# Mutations in a nanobody designed against a Bacillus DUF192 protein

The site on this DUF192 domain-containing protein from Bacillus posed a mixed chemical problem: exposed aromatic side chains lay beside loops bearing positive charges and free backbone groups. A binder had to cover greasy surface while satisfying its polar surroundings. All structures and binding outcomes described here were computed, and none was measured.

Target sequence: MKLLNTANGIVVAERITNAHSFFSRLKGLMFTRAFPAGSALHIQPCRSIHTFFMNYAIDVVFVDSHFEVVAVLENMQPKRVSKVYSEAASAIELPAGTIERTGINPGMILTRIRRGGNDL

Starting nanobody: QVQLVESGGGLVQPGGSLRLSCVDSRSIVSTSVLNWYRQAPGKERELVAALAPFGRTDYADSVKGRFTISRDNAKNTVYLQMRDLKPEDTAVYYCNLFDLERSEPSPWGQGTQVTVSS

The predicted pose of the binder on its target:
């Protein structure tokens, strides 16, 4: 599954994976040495992100149930916790710099698409 | 309503020790990232210590080797053992639990004052 910014047609991530289970969310905290290029992690449900135990910055995109962008955090530093975004249904973690490179702003709609058949 | 109650603060001389406690009414200590923060007057709240459910810890550089975060799941309690206290440790200390199932922090409690003065 790729992640696409529908407002401008730019691919945000070549691979988006889900962290819905307790273990998947915990594993993401403890074992990542670097965030893989072209990857995204979708955390659901989620209204707040923390960077405890991390050694690198990330970008975070909060979305509602329709994948409309509620808020963005660029270059969120290690050892931080975000405020609670009451309108968010989930969050997408991205490599630092992705939001700027792909032009993601509040109000835009993101979408997940199958890899292979339809490149946009 | 979720409530965290911090206690164990007080006035102590440099080099002294204190143990802070934090009781959580929700019984989620075993499945949360447990945290201690502090806030000195005129400064932003800063992370002091974090403890993951499986025991991984992280500490601010300024307290590493002097402070120890721990928990007692049966009592729904988080601890911060502080040793070799310094004047720069003077702050209001807050605990917080980040609920990994809901991906959100607990509301802040009132905190407990630690004052280190010669």
């Amino acid at each position: 599954m790729k992640l696409l910014n529908t407002a401008n047609g730019i691919v945000v991530a070549e691979r988006i994976t889900n962290a819905h289970s307790f273990f998947s969310r915990l594993k993401g905290l403890m074992f990542t040495r670097a965030f893989p290029a072209g990857s995204a992690l979708h955390i659901q449900p989620c209204r707040s992100i923390h960077t405890f135990f991390m050694n690198y910055a990330i970008d975070v995109v909060f979305v509602d149930s329709h994948f409309e962008v509620v808020a963005v955090l660029e270059n969120m530093q290690p050892k931080r916790v975000s405020k609670v975004y009451s309108e968010a249904a989930s969050a997408i973690e991205l490599p630092a710099g992705t939001i700027e490179r792909t032009g993601i702003n509040p109000g835009m709609i993101l979408t997940r698409i199958r890899r292979g058949g339809n490149d946009l | 309503q979720v409530q965290l109650v911090e206690s164990g603060g007080g006035l102590v001389q440099p080099g002294g020790s204190l143990r802070l406690s934090c009781v959580d009414s929700r019984s989620i200590v075993s499945t949360s990232v447990l945290n201690w923060y502090r806030q000195a007057p005129g400064k932003e709240r800063e992370l002091v210590a974090a403890l993951a459910p499986f025991g991984r810890t992280d500490y601010a550089d300024s307290v590493k080797g002097r402070f120890t975060i721990s928990r007692d799941n049966a009592k729904n309690t988080v601890y911060l053992q502080m040793r070799d206290l310094k004047p720069e440790d003077t702050a209001v200390y807050y605990c917080n639990l980040f609920d990994l199932e809901r991906s959100e922090p607990s509301p802040w409690g009132q905190g407990t004052q630690v004052t280190v003065s010669s």

Numbering is sequential along each chain, rather than by an antibody scheme. All mutations were in the nanobody, and each mutant was built on and compared with the incumbent, the best design up to that point.

## 1. D58E/L100K

In CDR2, D58 lay on target F53 and formed a salt bridge with target K79. In CDR3, L100 packed against target F22, its backbone hydrogen-bonding to target R25. Predicted affinity was lower, and the starting design remained the incumbent. No reliable pose emerged, though lysine may have been unwelcome near the arginine.

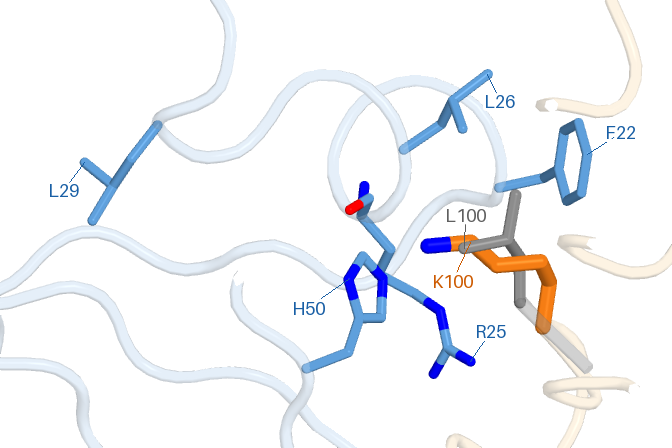
L100K beside target F22 and R25, with the old side chain gray, the new one orange and target residues blue. These views use one predicted model apiece and draw its polar contacts as dashes; the text counts only contacts that most of the models share.

## 2. S103D/P105W

In CDR3, S103 touched target C46 and paired backbone to backbone with target S48, while P105 rested on target V84. Computed binding went down sharply, and the mutant was discarded. Its placement was uncertain; added charge or bulk might have disrupted the pairing.

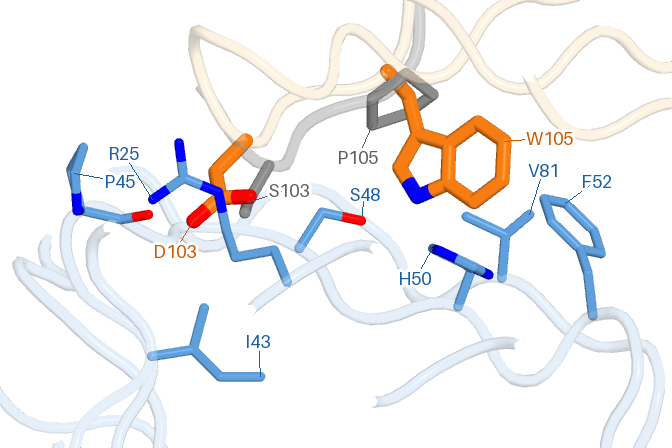
S103D/P105W laid onto the incumbent's pose, near target P45, S48 and V81.

## 3. P53H/F98N/S103V

P53 of CDR2 contacted target F22 and L26, F98 of CDR3 covered target S48, H50 and V81, and S103 paired with target S48. The calculation disfavored the trio, leaving the incumbent unchanged. No dependable geometry was obtained, but asparagine plausibly offered too little surface to replace the ring.

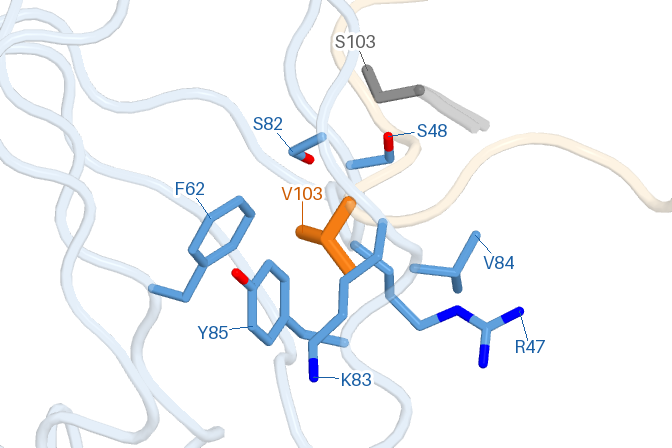
S103V laid onto the incumbent's pose, near target R47 and S48.

## 4. A52W/Y59E

Both sites were in CDR2, where A52 sat against target F53 and the Y59 backbone hydrogen-bonded to target K79. The pair was predicted to be severely damaging and was dropped. The complex could not be modelled with confidence; tryptophan may not have fitted the alanine's space.

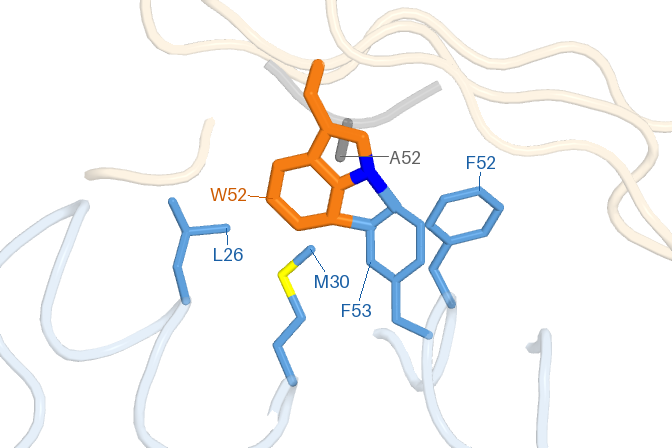
A52W among target M30, F52 and F53.

## 5. V33W/T57L/Y59Q

V33 of CDR1 packed against target F52 and F53, T57 only grazed target F53, and Y59 made its backbone bond to target K79. The modelled interaction got weaker, so the incumbent stayed. Without a trustworthy pose, crowding by tryptophan was only a conjecture.

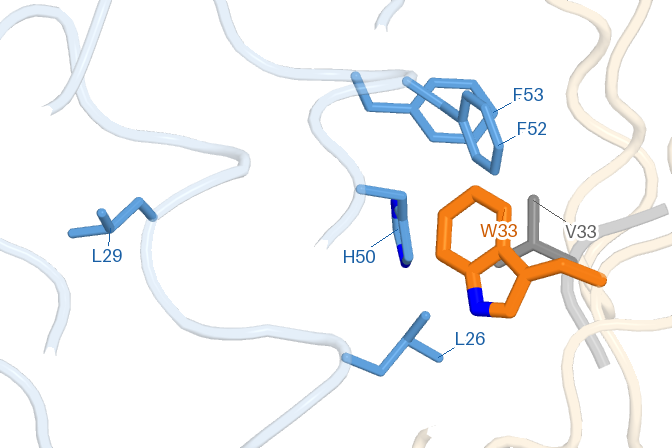
V33W beside target H50, F52 and F53.

## 6. F98Y/R102K

F98 lay over target S48, H50 and V81, whereas R102 of CDR3 brushed target P45, C46 and R47. The mutations were predicted to be tolerated, with no clear gain, and were not retained. Y98 preserved the packing, reached target F52 and hydrogen-bonded to the target S48 backbone; K102 stayed peripheral. The extra contacts thus brought no evident net benefit in this pairing.

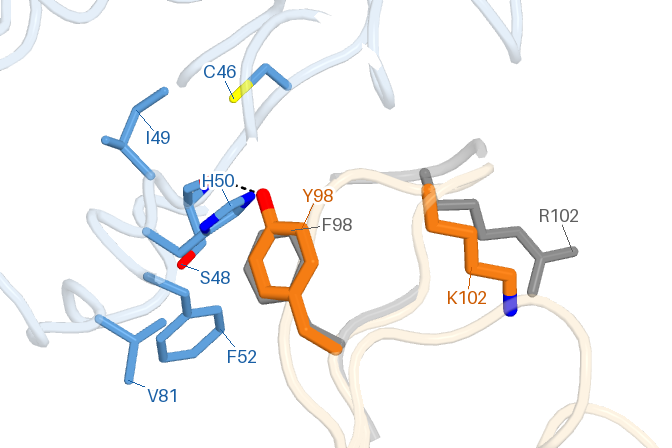
F98Y/R102K with target C46, S48, H50 and F52.

## 7. F98V/E104R

F98 supplied the ring over target H50, and E104 of CDR3 formed a salt bridge with target R47. Predicted affinity was far lower, and neither mutation was kept. No credible pose resulted. Charge reversal opposite the arginine and loss of the ring were both plausible causes.

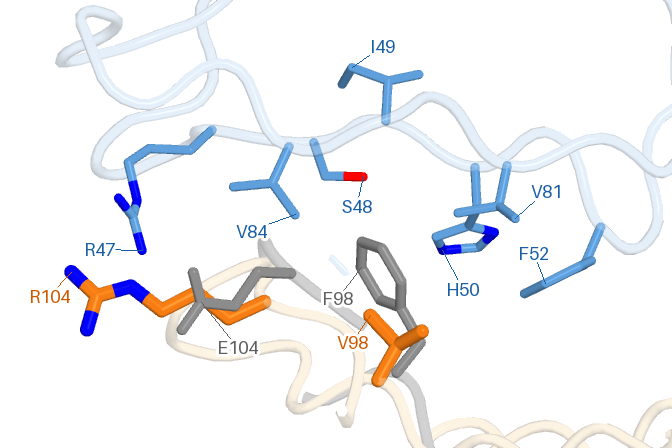
F98V/E104R laid onto the incumbent's pose, near target R47, H50 and V81.

## 8. V33F/S103I

V33 touched target F52 and F53, and S103 ran alongside target C46 and S48. Computed binding went down, and the incumbent stood. The pose was unresolved, but this mutant repeated two features of earlier losses: an aromatic at nanobody position 33 and a β-branched residue at 103.

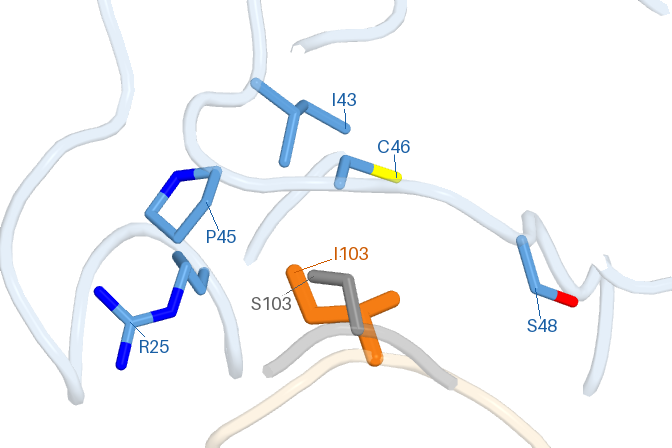
S103I near target P45, C46 and S48.

## 9. T31L/E101D

T31 of CDR1 and E101 of CDR3 both packed on target F22, and the E101 backbone bonded to target R25. Predicted affinity was essentially unchanged, so neither was adopted. L31 still met target F22, but D101 scarcely did. Elsewhere on the nanobody, Y37 gained target V81, K64 approached the like-charged target K79, and R56 lost its hydrogen bond to the target M30 backbone. The contacts of E101 appeared dispensable.

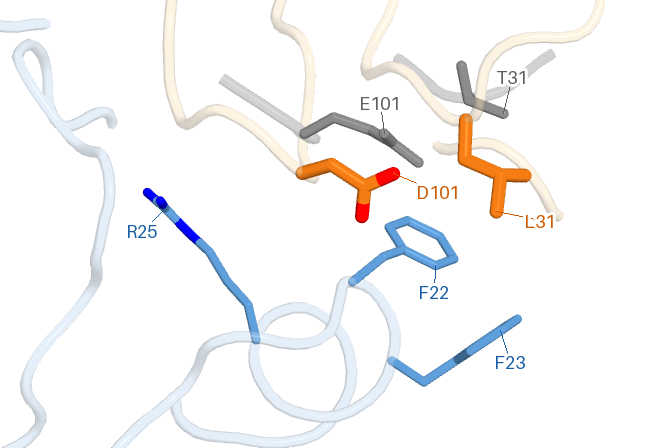
T31L/E101D near target F22, F23 and R25.

## 10. A50G/Y59L/F98M

A50 of CDR2 touched target F53, Y59 bonded to target K79, and F98 covered target H50 and V81. The calculation strongly disfavored this mutant, which was set aside. No firm pose was available; glycine and methionine may have made the contact surface too flexible.

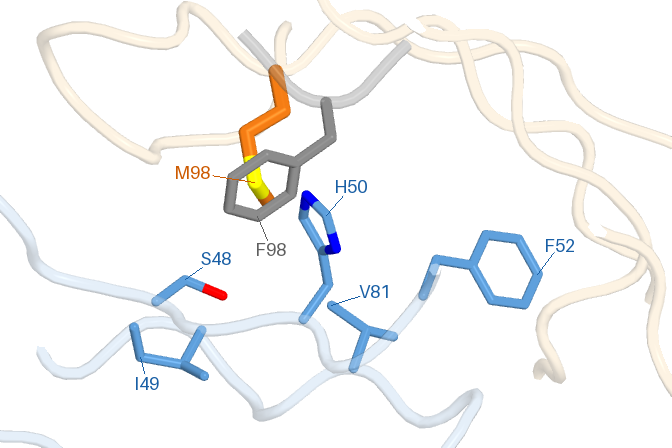
F98M among target S48, H50, F52 and V81.

## 11. L51Y/P53V

In CDR2, L51 made marginal contact with target F53, while P53 lay against target F22 and L26. The modelled interaction weakened, and the starting design again remained. No secure pose explained the result, although proline may have helped shape the loop.

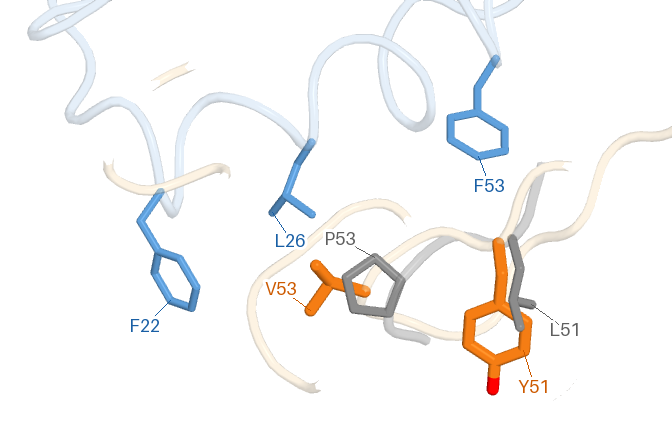
L51Y/P53V near target F22, L26 and F53.

## 12. D58T/S103N

D58 contacted target F53 and K79, and S103 contacted target C46 and S48. The pair was predicted to be advantageous and became the incumbent. T58 kept the packing on target F53 without the salt bridge. N103 retained the serine's contacts and added a hydrogen bond to the target P45 backbone, probably using an amide donor that aspartate, valine and isoleucine lacked. Nanobody Y37 lost target F52, and E101 lost its bond to target R25. Neither mutation could be credited alone.

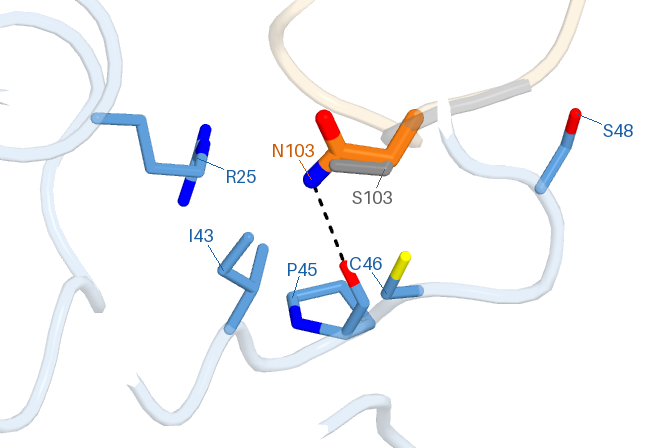
S103N beside target I43, P45, C46 and S48.

## 13. V33I/F54D

V33 packed on target F52 and F53, and F54 of CDR2 on target F23 and L26. Computed binding went up, and both mutations were carried forward. I33 additionally reached target H50, whereas D54 hardly met target L26. One extra carbon may have filled space that aromatic rings would overfill, and the nanobody's F54 ring seemed expendable.

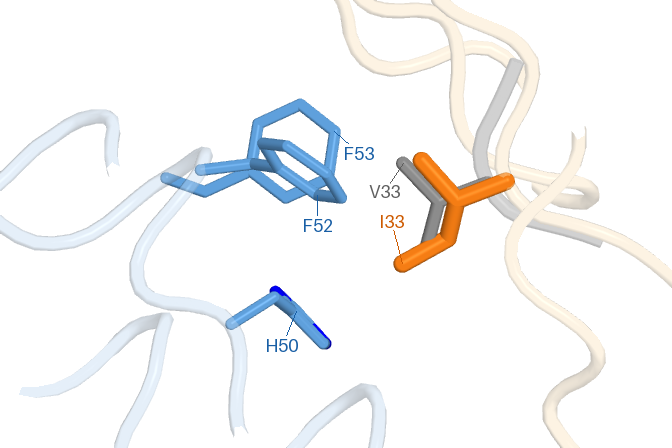
V33I against target H50, F52 and F53.

## 14. N35T/L100T

In the incumbent, N35 of CDR1 only skimmed target F52, and L100 rested on target F22. Predicted affinity was higher, making this the new incumbent. T35 packed against target F52, perhaps because a methyl group suited the ring better than an amide. T100 maintained contact with target F22, so its contribution was unclear.

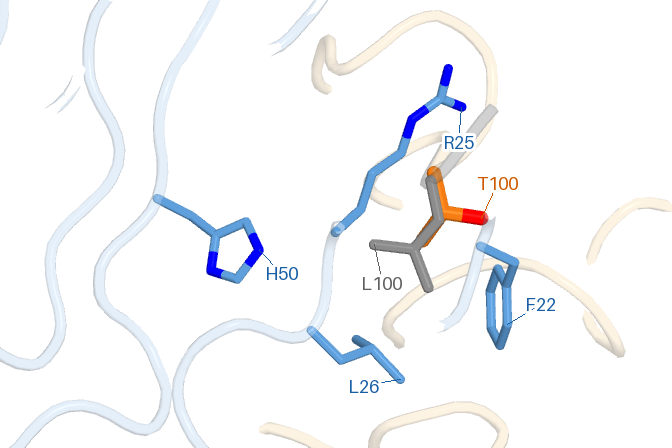
L100T near target F22, R25 and L26.

## 15. T58F/F98H

T58 lay on target F53, and F98 now spanned target S48, H50, F52 and V81. The modelled interaction became much weaker, and the mutant was rejected. F58 moved from target F53 to K79, and H98 kept only target H50 and F52. Nanobody P105 gained target S48, but the backbone bonds from Y59 to target K79 and from N103 to target R47 disappeared. Altered packing had probably displaced both loops.

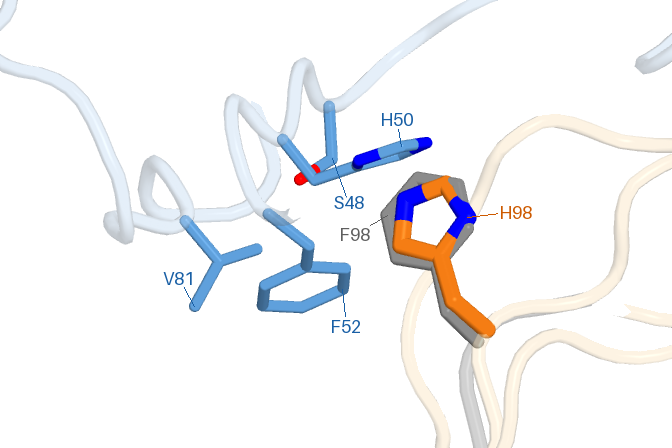
F98H among target S48, H50, F52 and V81.

## 16. F98Y/E101K/P105L

F98 covered target S48, H50, F52 and V81, E101 lightly touched target P45, and P105 sat on target V84. The calculation favored the combination, and it replaced the incumbent. Y98 again bonded to the target S48 backbone, K101 remained marginal, and L105 packed on target V81. Nanobody N103 gained target I43, and E104 gained target V84. Since F98Y had shown no benefit in mutant 6, the improvement may have reflected CDR3 settling differently without proline, or the changed background.

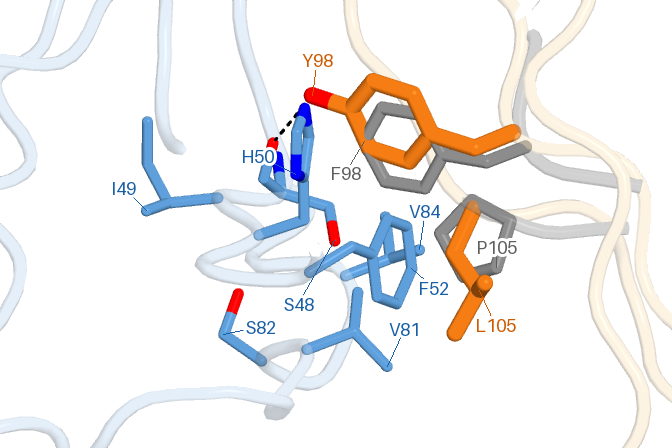
F98Y/P105L near target S48, H50, V81 and V84.

## The resulting design and the target's preferences

Mutant 16 was the best overall, with a confidently modelled interface and far higher predicted affinity than the starting design. It carried V33I/N35T/F54D/D58T/F98Y/L100T/E101K/S103N/P105L.

Final nanobody: QVQLVESGGGLVQPGGSLRLSCVDSRSIVSTSILTWYRQAPGKERELVAALAPDGRTTYADSVKGRFTISRDNAKNTVYLQMRDLKPEDTAVYYCNLYDTKRNELSPWGQGTQVTVSS

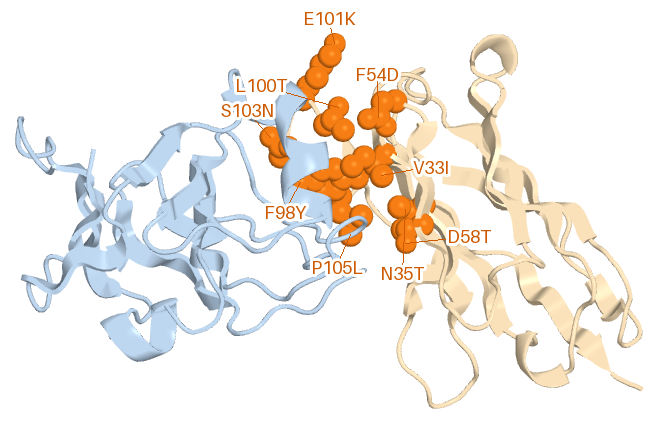
The final complex, with the target pale blue, the nanobody pale orange and side chains differing from the start as orange spheres.

The predictions favored covering target F52 and F53 with compact side chains, namely nanobody I33, T35, A50, A52 and T58, alongside framework L47. They favored phenylalanine or tyrosine at nanobody position 98, over target H50 and V81, and accommodated leucine at 105. Along the target P45 to S48 loop, the preferred arrangement was backbone pairing with an asparagine at nanobody position 103, plus E104 opposite target R47. Target K79 retained a backbone bond from nanobody Y59 but did not appear to need a salt bridge.

The calculations disfavored mutants with aromatics at nanobody positions 33, 52 or 58, smaller or nonaromatic residues at 98, aspartate or β-branching at 103, arginine at 104, or replacements of P53 or Y59. Because each of these changes came with others, they mark likely hazards rather than isolated effects.